The target is a pentapeptide repeat-containing protein from Micromonospora, or possibly one domain of it. The binder is a nanobody, numbered sequentially along its chain.

Target sequence: GGADRRGAHLLGVDLRRVDLRRANLRGALLIGADLRGADLSLADVTGADLRGADLRGADLRRTLFLHQTQLDAARGDAHTGLPQTLTRPAHWTALPLTPVRQPARSPARRGRRR

Starting nanobody: QVQLQESGGGSVQPGGSLTLSCAASGYINSVVIVGWFRQAPGKENEGVAAIPSISPYATYADSVKGRFTISRDNAKDTVYLRMNSLKPEDTAIYYCASSRAFSLSRERYDYWGQGTQVTVSS

The two are predicted to dock like this:
Amino acid sequence: GGADRRGAHLLGVDLRRVDLRRANLRGALLIGADLRGADLSLADVTGADLRGADLRGADLRRTLFLHQTQLDAARGDAHTGLPQTLTRPAHWTALPLTPVRQPARSPARRGRRR
Amino acid sequence: QVQLQESGGGSVQPGGSLTLSCAASGYINSVVIVGWFRQAPGKENEGVAAIPSISPYATYADSVKGRFTISRDNAKDTVYLRMNSLKPEDTAIYYCASSRAFSLSRERYDYWGQGTQVTVSS
């Protein structure tokens, strides 16, 4: 069953445009994986590590158990399909400039609110 | 640190069938894609079929579509190639290999088995 494939080591793998419908990705290590254009409909991503994964153009609209923190750690764009319950991360804003791989940080004014 | 071992080769008459097995051992969580390749005498090594460990959706070379089926049994860490309707031109040494990219290009494959002979005699 799927439990025996938990924590699959998918670091940096090239899975562009691959059909991953219903894939068991529970606990998968997808750090830096290239998932551009992949179809993740009904894939189970419980606990998967998506840091630096490239989700541009990928379809996650029906992806199961996807959390906002997983998306925030990944790269995506305006074409990445997302579940209705999640928010497109601000650092995904597509500009025709050199990409920034990490979220922008402005430590000079941190903590100032109200 | 991944080892691959093929088995199931042999001789058959045209129209016959064989099933090849590719058993993976070692650091198998890093095995993402398994592909089958073949090399006939005097020809280049060519891709036959490939399947991801995490998806049932495989790819095939045009020359084998409809005759060959790749499948996997993750509980046994084994990938199979069922070959039906075999022709003399299918005669070759068959290799399994693993890759971190979904492709039939042999250059993308990192670990290779030793090969198993398939002979289709007319």

The site lies in loops between target residues 2 and 25, where leucines and valines mix with arginines and aspartates. Every structure and binding effect here is computed rather than measured.

At the start, the binder's CDR1 rests on target Leu10 and Val13, and CDR2 reaches Asp19, Leu20, Arg21 and Leu25. CDR3 runs from target His9 to Val18, while framework Asn74 and Asp77 engage target Arg5. Each variant is compared with its parent, the best design so far. Changes are always in the binder, and the residues they touch are always the target's.

## Variant 1

Threonine goes in place of Asn29, leucine of Val32, histidine of Tyr57 and asparagine of Ala101. Asn29 grazes Arg5 and His9, and Val32 packs on Leu10 and Val13. Tyr57 lies against Asp19 and hydrogen-bonds to Arg21, while Ala101 rests on Asp14.

The variant shows poorer predicted binding. Its placement is uncertain, so none of the four changes can be singled out.

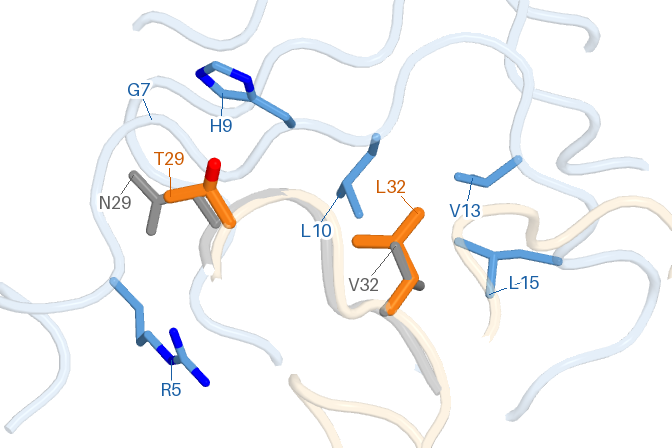
Leu32 and Thr29, overlaid on the parent's pose near target His9, Leu10 and Val13, with old side chains gray, new ones orange and target residues blue. Dashes in these pictures mark polar contacts in a single prediction; only those that persist from model to model count as bonds in the text.

## Variant 2

Consider valine in place of Ile28, leucine of Asn29, leucine of Pro52 and serine of Tyr57. Ile28 and Asn29 brush Arg5, Asn29 also brushes His9, Pro52 has no steady partner, and Tyr57 contacts Asp19 and Arg21.

Predicted binding improves greatly, and this becomes the parent. Leu29 packs on Arg5 and His9 and forms a backbone hydrogen bond with His9. Ser57 bonds to the Asp19 backbone, a role Ser55 gives up as it settles on Ala23. Val28 and Leu52 touch only lightly.

Elsewhere, Ile54 gains a backbone bond with Asn24 and Arg100 packs on Leu10, although Val32 leaves Val13 and Ile54 leaves Leu20. The loops seem to reseat with better backbone pairing, and the four changes share the credit.

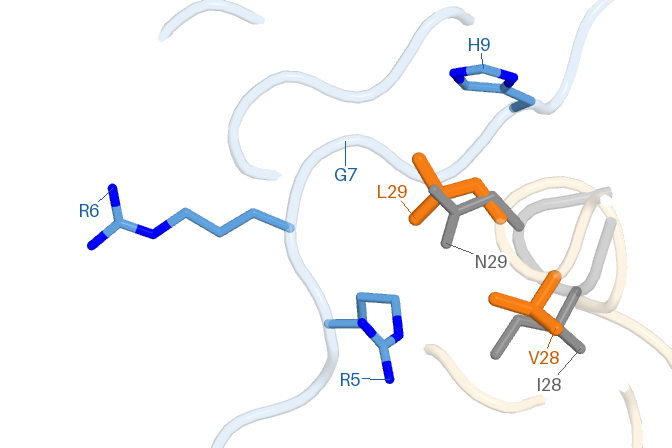
Leu29 and Val28 beside target Arg5, Arg6 and His9.

## Variant 3

Lysine goes in place of Ile54, whose backbone pairs with Asn24, and asparagine in place of Arg100. That arginine bonds to the backbones of His9 and Leu11, packs on Leu10 and pairs its own backbone with Asp14.

The predicted call is much weaker binding, with no reliable pose. Asparagine probably lacks arginine's reach, and lysine brings charge near target leucines.

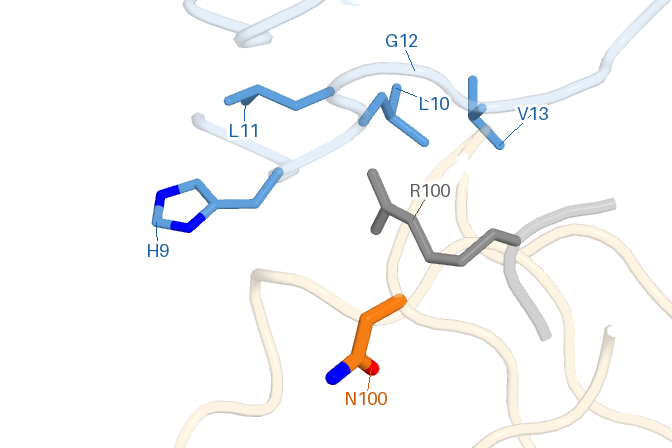
Asn100 overlaid on the parent's pose near target His9, Leu10 and Leu11.

## Variant 4

Asparagine goes in place of Ser30, which skims His9, and valine in place of Ile54, the backbone partner of Asn24.

The nanobody is predicted to bind about as well as before, and the parent stays. Asn30 hydrogen-bonds to His9, while Val54 keeps the backbone bond and packs on Leu25. Valine preserves isoleucine's branched, nonpolar character, and the added hydrogen bond brings no evident net gain.

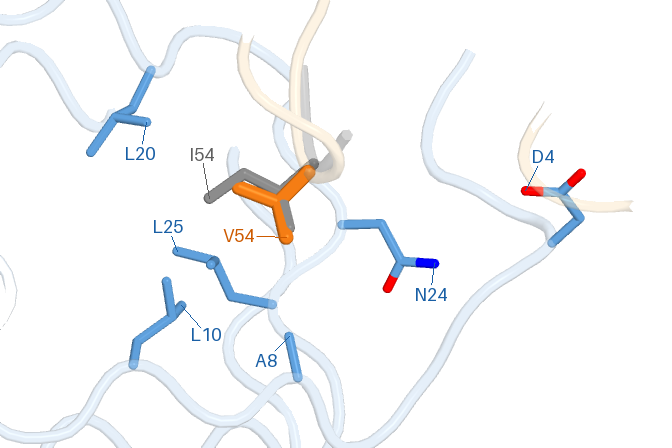
Val54 among target Leu20, Asn24 and Leu25.

## Variant 5

Phenylalanine goes in place of Leu29, valine of both Ile54 and Arg100, and lysine of Arg108. Leu29 lies on Arg5 and His9, Ile54 pairs with Asn24, and Arg100 grips His9 through Leu11. Arg108 forms a salt bridge with Asp14, close to the like-charged Arg16.

Predicted binding suffers badly, and no dependable pose emerges. Val54 was tolerated in variant 4, so suspicion falls on the others. Valine at 100 has no side-chain hydrogen-bond donor.

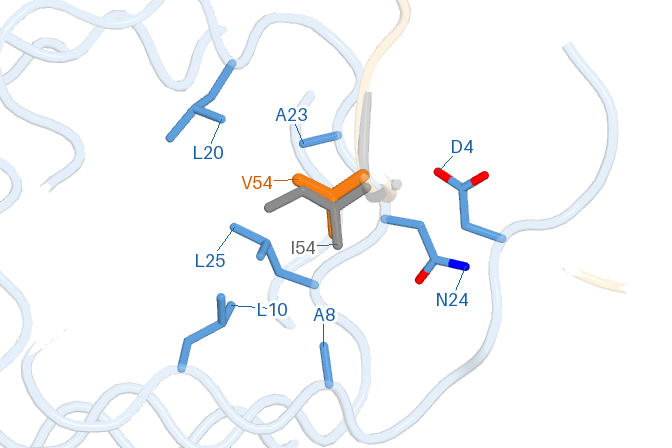
Val54 overlaid on the parent's pose near target Leu20, Asn24 and Leu25.

## Variant 6

Proline goes in place of Ser57, which bonds to the Asp19 backbone, and lysine in place of Arg100, which bonds to the His9 and Leu11 backbones.

The variant shows far poorer predicted binding and cannot be placed with confidence. Lysine keeps the charge but lacks arginine's flat, branched array of donors, while proline has neither a hydroxyl nor a backbone NH. Either loss could matter.

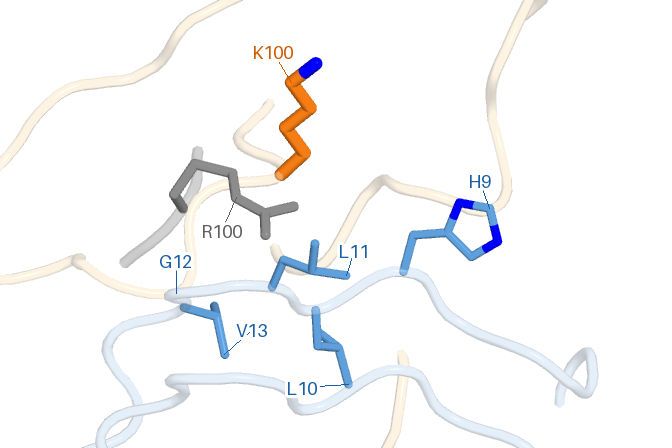
Lys100 overlaid on the parent's pose near target His9, Leu10 and Leu11.

## Variant 7

Consider serine in place of Arg100 and tyrosine in place of Phe102. Both old residues pair with the Asp14 backbone. Arg100 also holds His9 through Leu11, and Phe102 packs on Val18.

Predicted binding worsens sharply. Tyr102 keeps phenylalanine's contacts, but Ser100 retains only the Asp14 bond. Losing the arginine side chain is the likelier cause, although tyrosine's hydroxyl may also cost something.

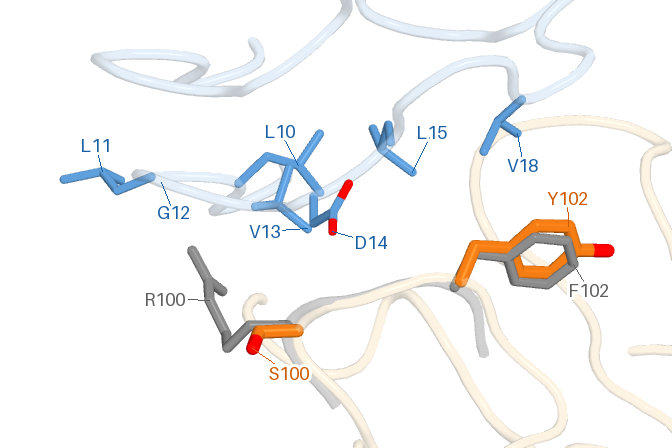
Ser100 and Tyr102 near target Leu10, Leu11, Asp14 and Val18.

## Variant 8

Threonine goes in place of Leu52, which lightly touches Leu15, Val18 and Leu20. Arginine goes in place of Ser57, the partner of the Asp19 backbone.

The predicted call is much weakened binding, with the pose unresolved. Threonine may cover the nonpolar patch poorly, or arginine may be too long for serine's close approach.

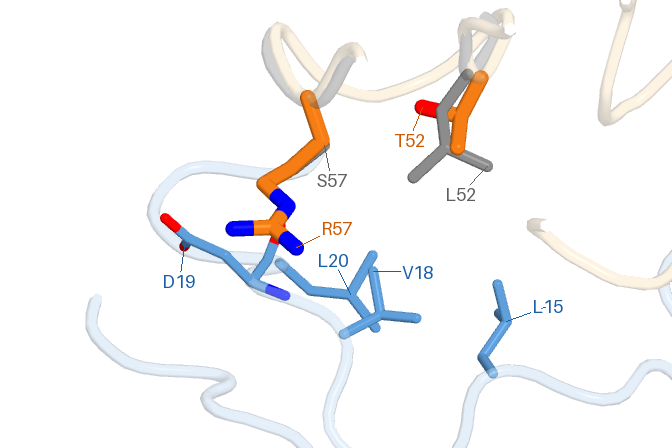
Arg57 and Thr52 overlaid on the parent's pose near target Leu15, Val18, Asp19 and Leu20.

## Variant 9

Isoleucine goes in place of Tyr27, glycine of Ser30, phenylalanine of Leu52 and alanine of Ser53. Tyr27 packs on and hydrogen-bonds to His9, which Ser30 grazes. Leu52 skims Leu15, Val18 and Leu20, and Ser53 has no steady contact.

These changes make the nanobody bind far worse in the prediction, without a trustworthy pose. Phenylalanine might crowd the patch and glycine might loosen CDR1, but neither idea is tested alone.

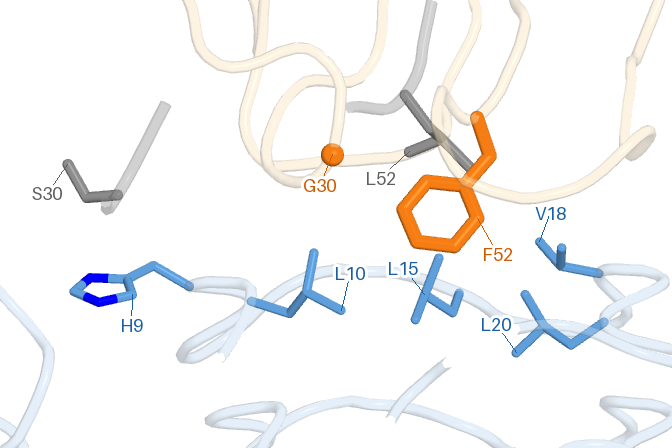
Phe52 and Gly30 with target His9, Leu15, Val18 and Leu20.

## Variant 10

Methionine goes in place of Tyr27, valine of Ser30, alanine of Ser53 and tyrosine of Ile54. Tyr27 and, faintly, Ser30 touch His9. Ser53 has no lasting partner, and Ile54 pairs with Asn24.

Modelled binding suffers heavily. Tyr54 keeps the backbone bond, packs on Arg5 and Ala8 and hydrogen-bonds to Arg5, while the other new residues make no steady contact. Arg100 loses its His9 bond and Leu10 packing. The large ring may shift the binder, gaining contacts at the expense of more useful ones.

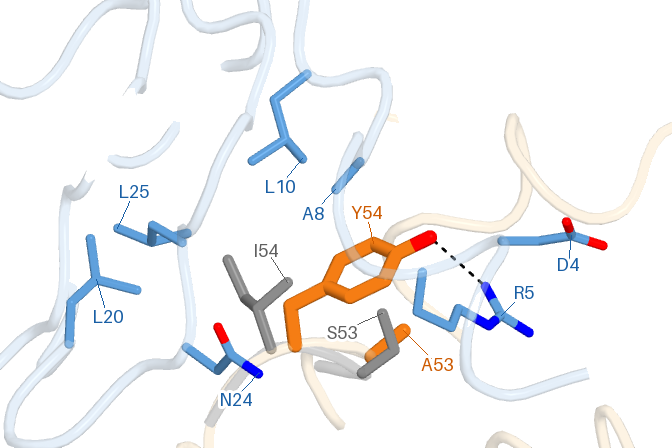
Tyr54 and Ala53 near target Arg5, Ala8 and Asn24.

## Variant 11

Proline goes in place of Val28, glycine of both Ser30 and Ser55, and valine of Ala101. Val28 brushes Arg5, Ser30 brushes His9, Ser55 rests on Ala23, and Ala101 on Asp14.

The variant shows much poorer predicted binding and no convincing pose. Proline and glycine alter the shapes a backbone can adopt, which could disturb loops that bind through backbone pairing.

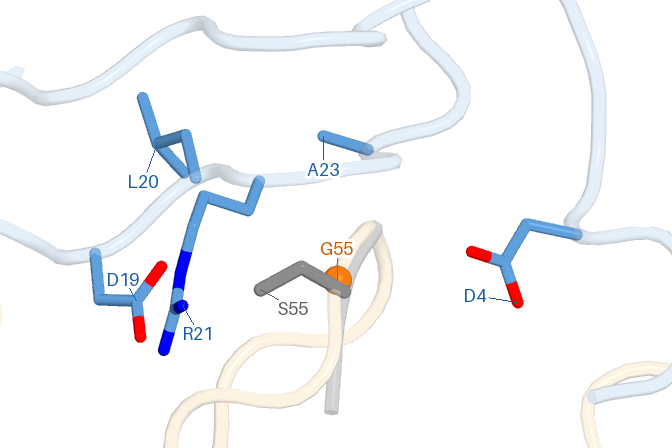
Gly55 overlaid on the parent's pose near target Asp19, Arg21 and Ala23.

## Variant 12

Consider phenylalanine in place of Leu29, threonine of Ser55, lysine of Ser57 and proline of Arg100. The first three old residues contact Arg5 and His9, Ala23, and Asp19, respectively. Arg100 holds His9 through Leu11 and pairs with Asp14.

Predicted binding falls steeply, and the placement is unreliable. Proline removes both arginine's side-chain donors and its backbone NH, a plausible cause among several.

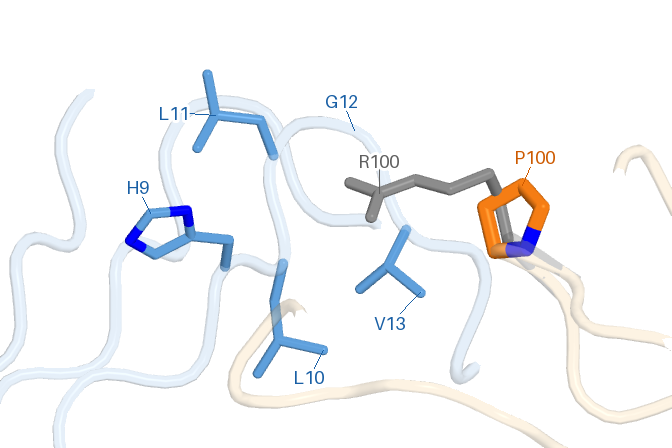
Pro100 overlaid on the parent's pose near target His9, Leu10 and Leu11.

## Variant 13

Alanine goes in place of Tyr27, which packs on and bonds to His9. Tryptophan goes in place of Phe102, which pairs with Asp14 and packs on Val18.

The predicted call is improved binding, and this becomes the parent. Ala27 makes no steady contact, while Trp102 keeps both of phenylalanine's partners. The broader ring may cover Val18 better, but the contacts do not explain the gain or separate the changes. Tyrosine's hold on His9 appears dispensable here.

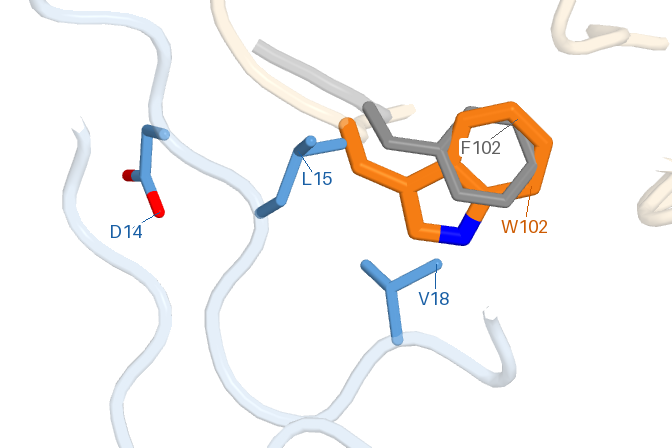
Trp102 beside target Asp14, Leu15 and Val18.

## Variant 14

Aspartate goes in place of Leu29, which lies on Arg5 and His9. Valine goes in place of Ile54, which in this parent packs on Leu20 and Leu25 and pairs with Asn24.

The pair makes the nanobody bind worse in the prediction. Asp29 keeps the His9 contacts and trades packing on Arg5 for a salt bridge with Arg6. Val54 loses Leu20, and Arg100 loses Leu10. An exposed salt bridge competes with water and may not repay the lost packing.

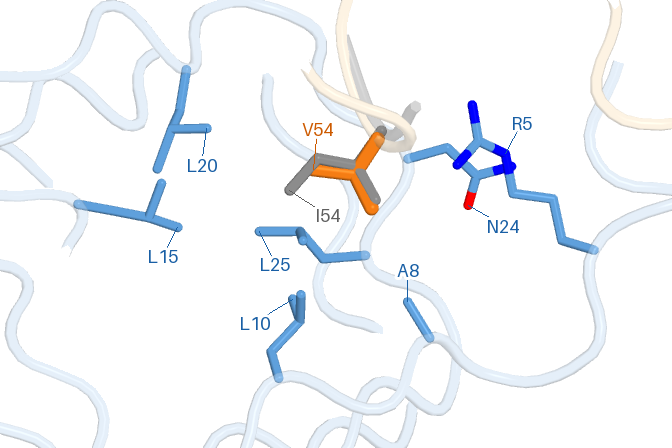
Val54 among target Leu10, Leu20, Asn24 and Leu25.

## Variant 15

Threonine goes in place of Val28, phenylalanine of Leu29, asparagine of Ser30 and aspartate of Pro56. Leu29 packs on Arg5 and His9, while the others only graze Arg5, His9 and Arg21, respectively.

Predicted binding suffers greatly, with no settled pose. Phenylalanine may fit leucine's space badly, or CDR2 may need proline's rigidity.

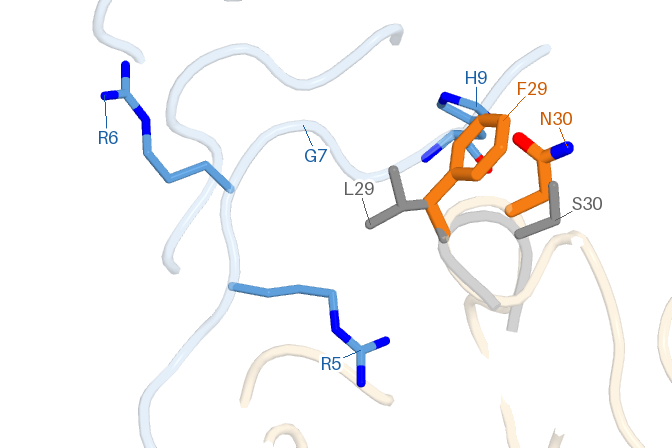
Phe29 and Asn30 overlaid on the parent's pose near target Arg5, Arg6 and His9.

## Variant 16

Threonine goes in place of Ile54, which packs on Leu20 and Leu25, and tyrosine in place of Arg100, which holds His9 through Leu11.

The variant shows far poorer predicted binding, and its pose is in doubt. Threonine would put a hydroxyl against leucines, and tyrosine is unlikely to reproduce arginine's hydrogen bonds.

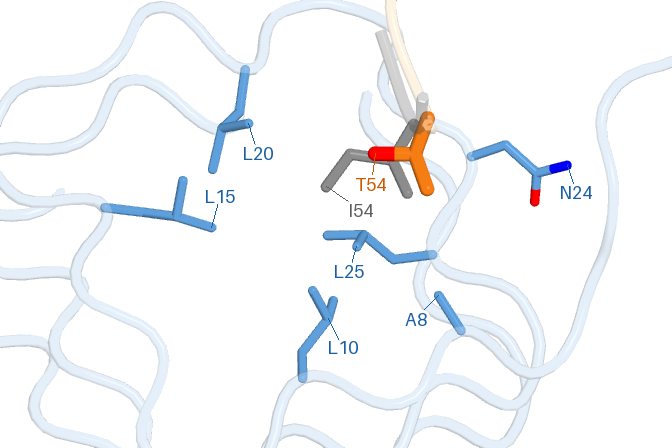
Thr54 overlaid on the parent's pose near target Leu20, Asn24 and Leu25.

## Variant 17

Consider aspartate in place of Ser30 and leucine in place of Pro56. The old residues make only glancing contact, with His9 and Arg21 respectively.

Predicted binding worsens greatly, leaving no credible pose. Such slight contacts do not explain the drop, so altered loop shape or the added charge may be responsible.

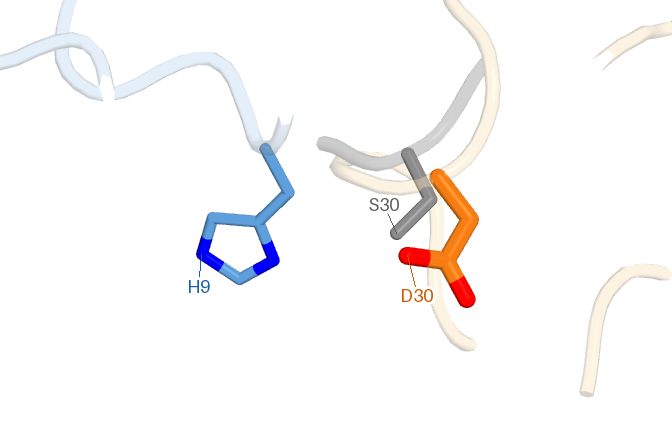
Asp30 overlaid on the parent's pose beside target His9.

## Variant 18

Tryptophan goes in place of Leu29, serine of Val32, glutamate of Ile54 and threonine of Arg100. Leu29 packs on Arg5 and His9, Val32 on Leu10, and Ile54 on Leu20 and Leu25. Arg100 holds His9 through Leu11.

The predicted call is severely weakened binding, with no firm placement. Serine and glutamate probably suit the leucine surface poorly, but all four changes disturb established contacts.

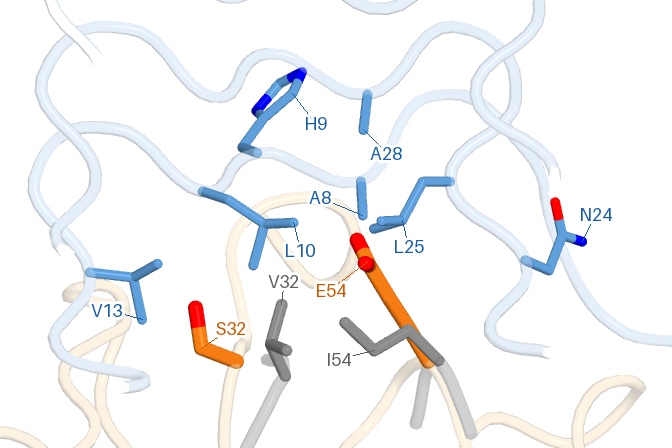
Glu54 and Ser32 overlaid on the parent's pose near target Leu10, Val13, Asn24 and Leu25.

## Variant 19

Phenylalanine goes in place of both Leu29 and Trp102, asparagine of Ser30, and valine of Ile54. Leu29 lies on Arg5 and His9, and Ser30 skims His9. Ile54 packs on Leu20 and Leu25, and Trp102 contacts Asp14 and Val18.

These changes make the nanobody bind far worse in the prediction. Phe29 only brushes Ala8 and His9, without the backbone bond, and Asn30 has no steady partner. Val54 loses Leu20, while Phe102 keeps tryptophan's partners. Framework Asn74 loses its packing on Arg5, and Asp77 its salt bridge there.

Asn30, Val54 and Phe102 were tolerated together in variant 4, so Phe29 is the leading suspect, perhaps by prying this edge away.

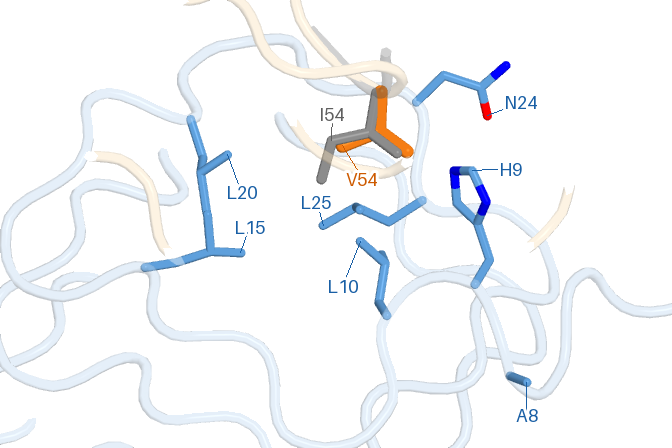
Val54 near target Leu10, Leu20, Asn24 and Leu25.

## What the target wants

The best design is variant 13, which carries Ala27, Val28, Leu29, Leu52, Ser57 and Trp102. It is predicted to bind far better than the starting nanobody, with a confidently modelled interface.

Final nanobody: QVQLQESGGGSVQPGGSLTLSCAASGAVLSVVIVGWFRQAPGKENEGVAAILSISPSATYADSVKGRFTISRDNAKDTVYLRMNSLKPEDTAIYYCASSRAWSLSRERYDYWGQGTQVTVSS

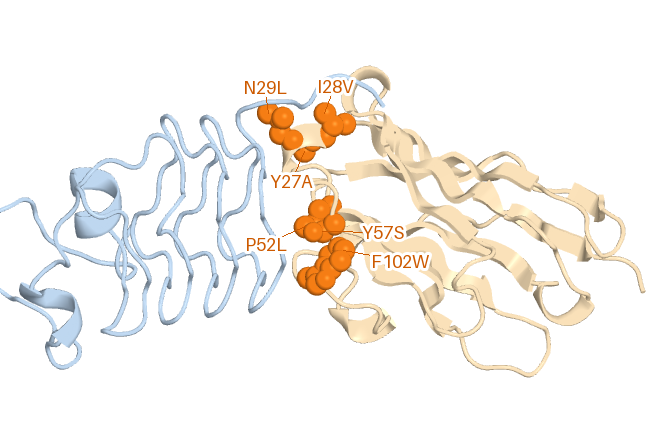
The final complex, with the target pale blue, the binder pale orange and side chains that differ from the start as orange spheres.

The predictions favor backbone pairing supported by well-fitted side chains. Binder Leu29 pairs with target His9, Ile54 with Asn24, and Arg100 and Trp102 with Asp14. Arginine looks especially suited to position 100, where it also reaches the backbones of target His9 and Leu11. Every variant replacing it fares far worse, though each carries other changes too.

The favored side chains are leucine at 29, a branched nonpolar residue at 54, a small serine at 57 and an aromatic ring at 102, with tryptophan in the best design. Binder Val32 covers target Leu10, and Leu52 skims the neighboring nonpolar patch. Around the edge, binder Asn74 and Asp77 hold target Arg5, and Arg108 forms a salt bridge with target Asp14.

The predictions argue against aromatic bulk at 29, polar or charged residues facing the target's leucines, and long basic side chains at 57. They also counsel care at lightly touching positions such as 30 and 56, and against trading packing for a new salt bridge or hydrogen bond. Since all changes come in groups, these preferences remain inferences.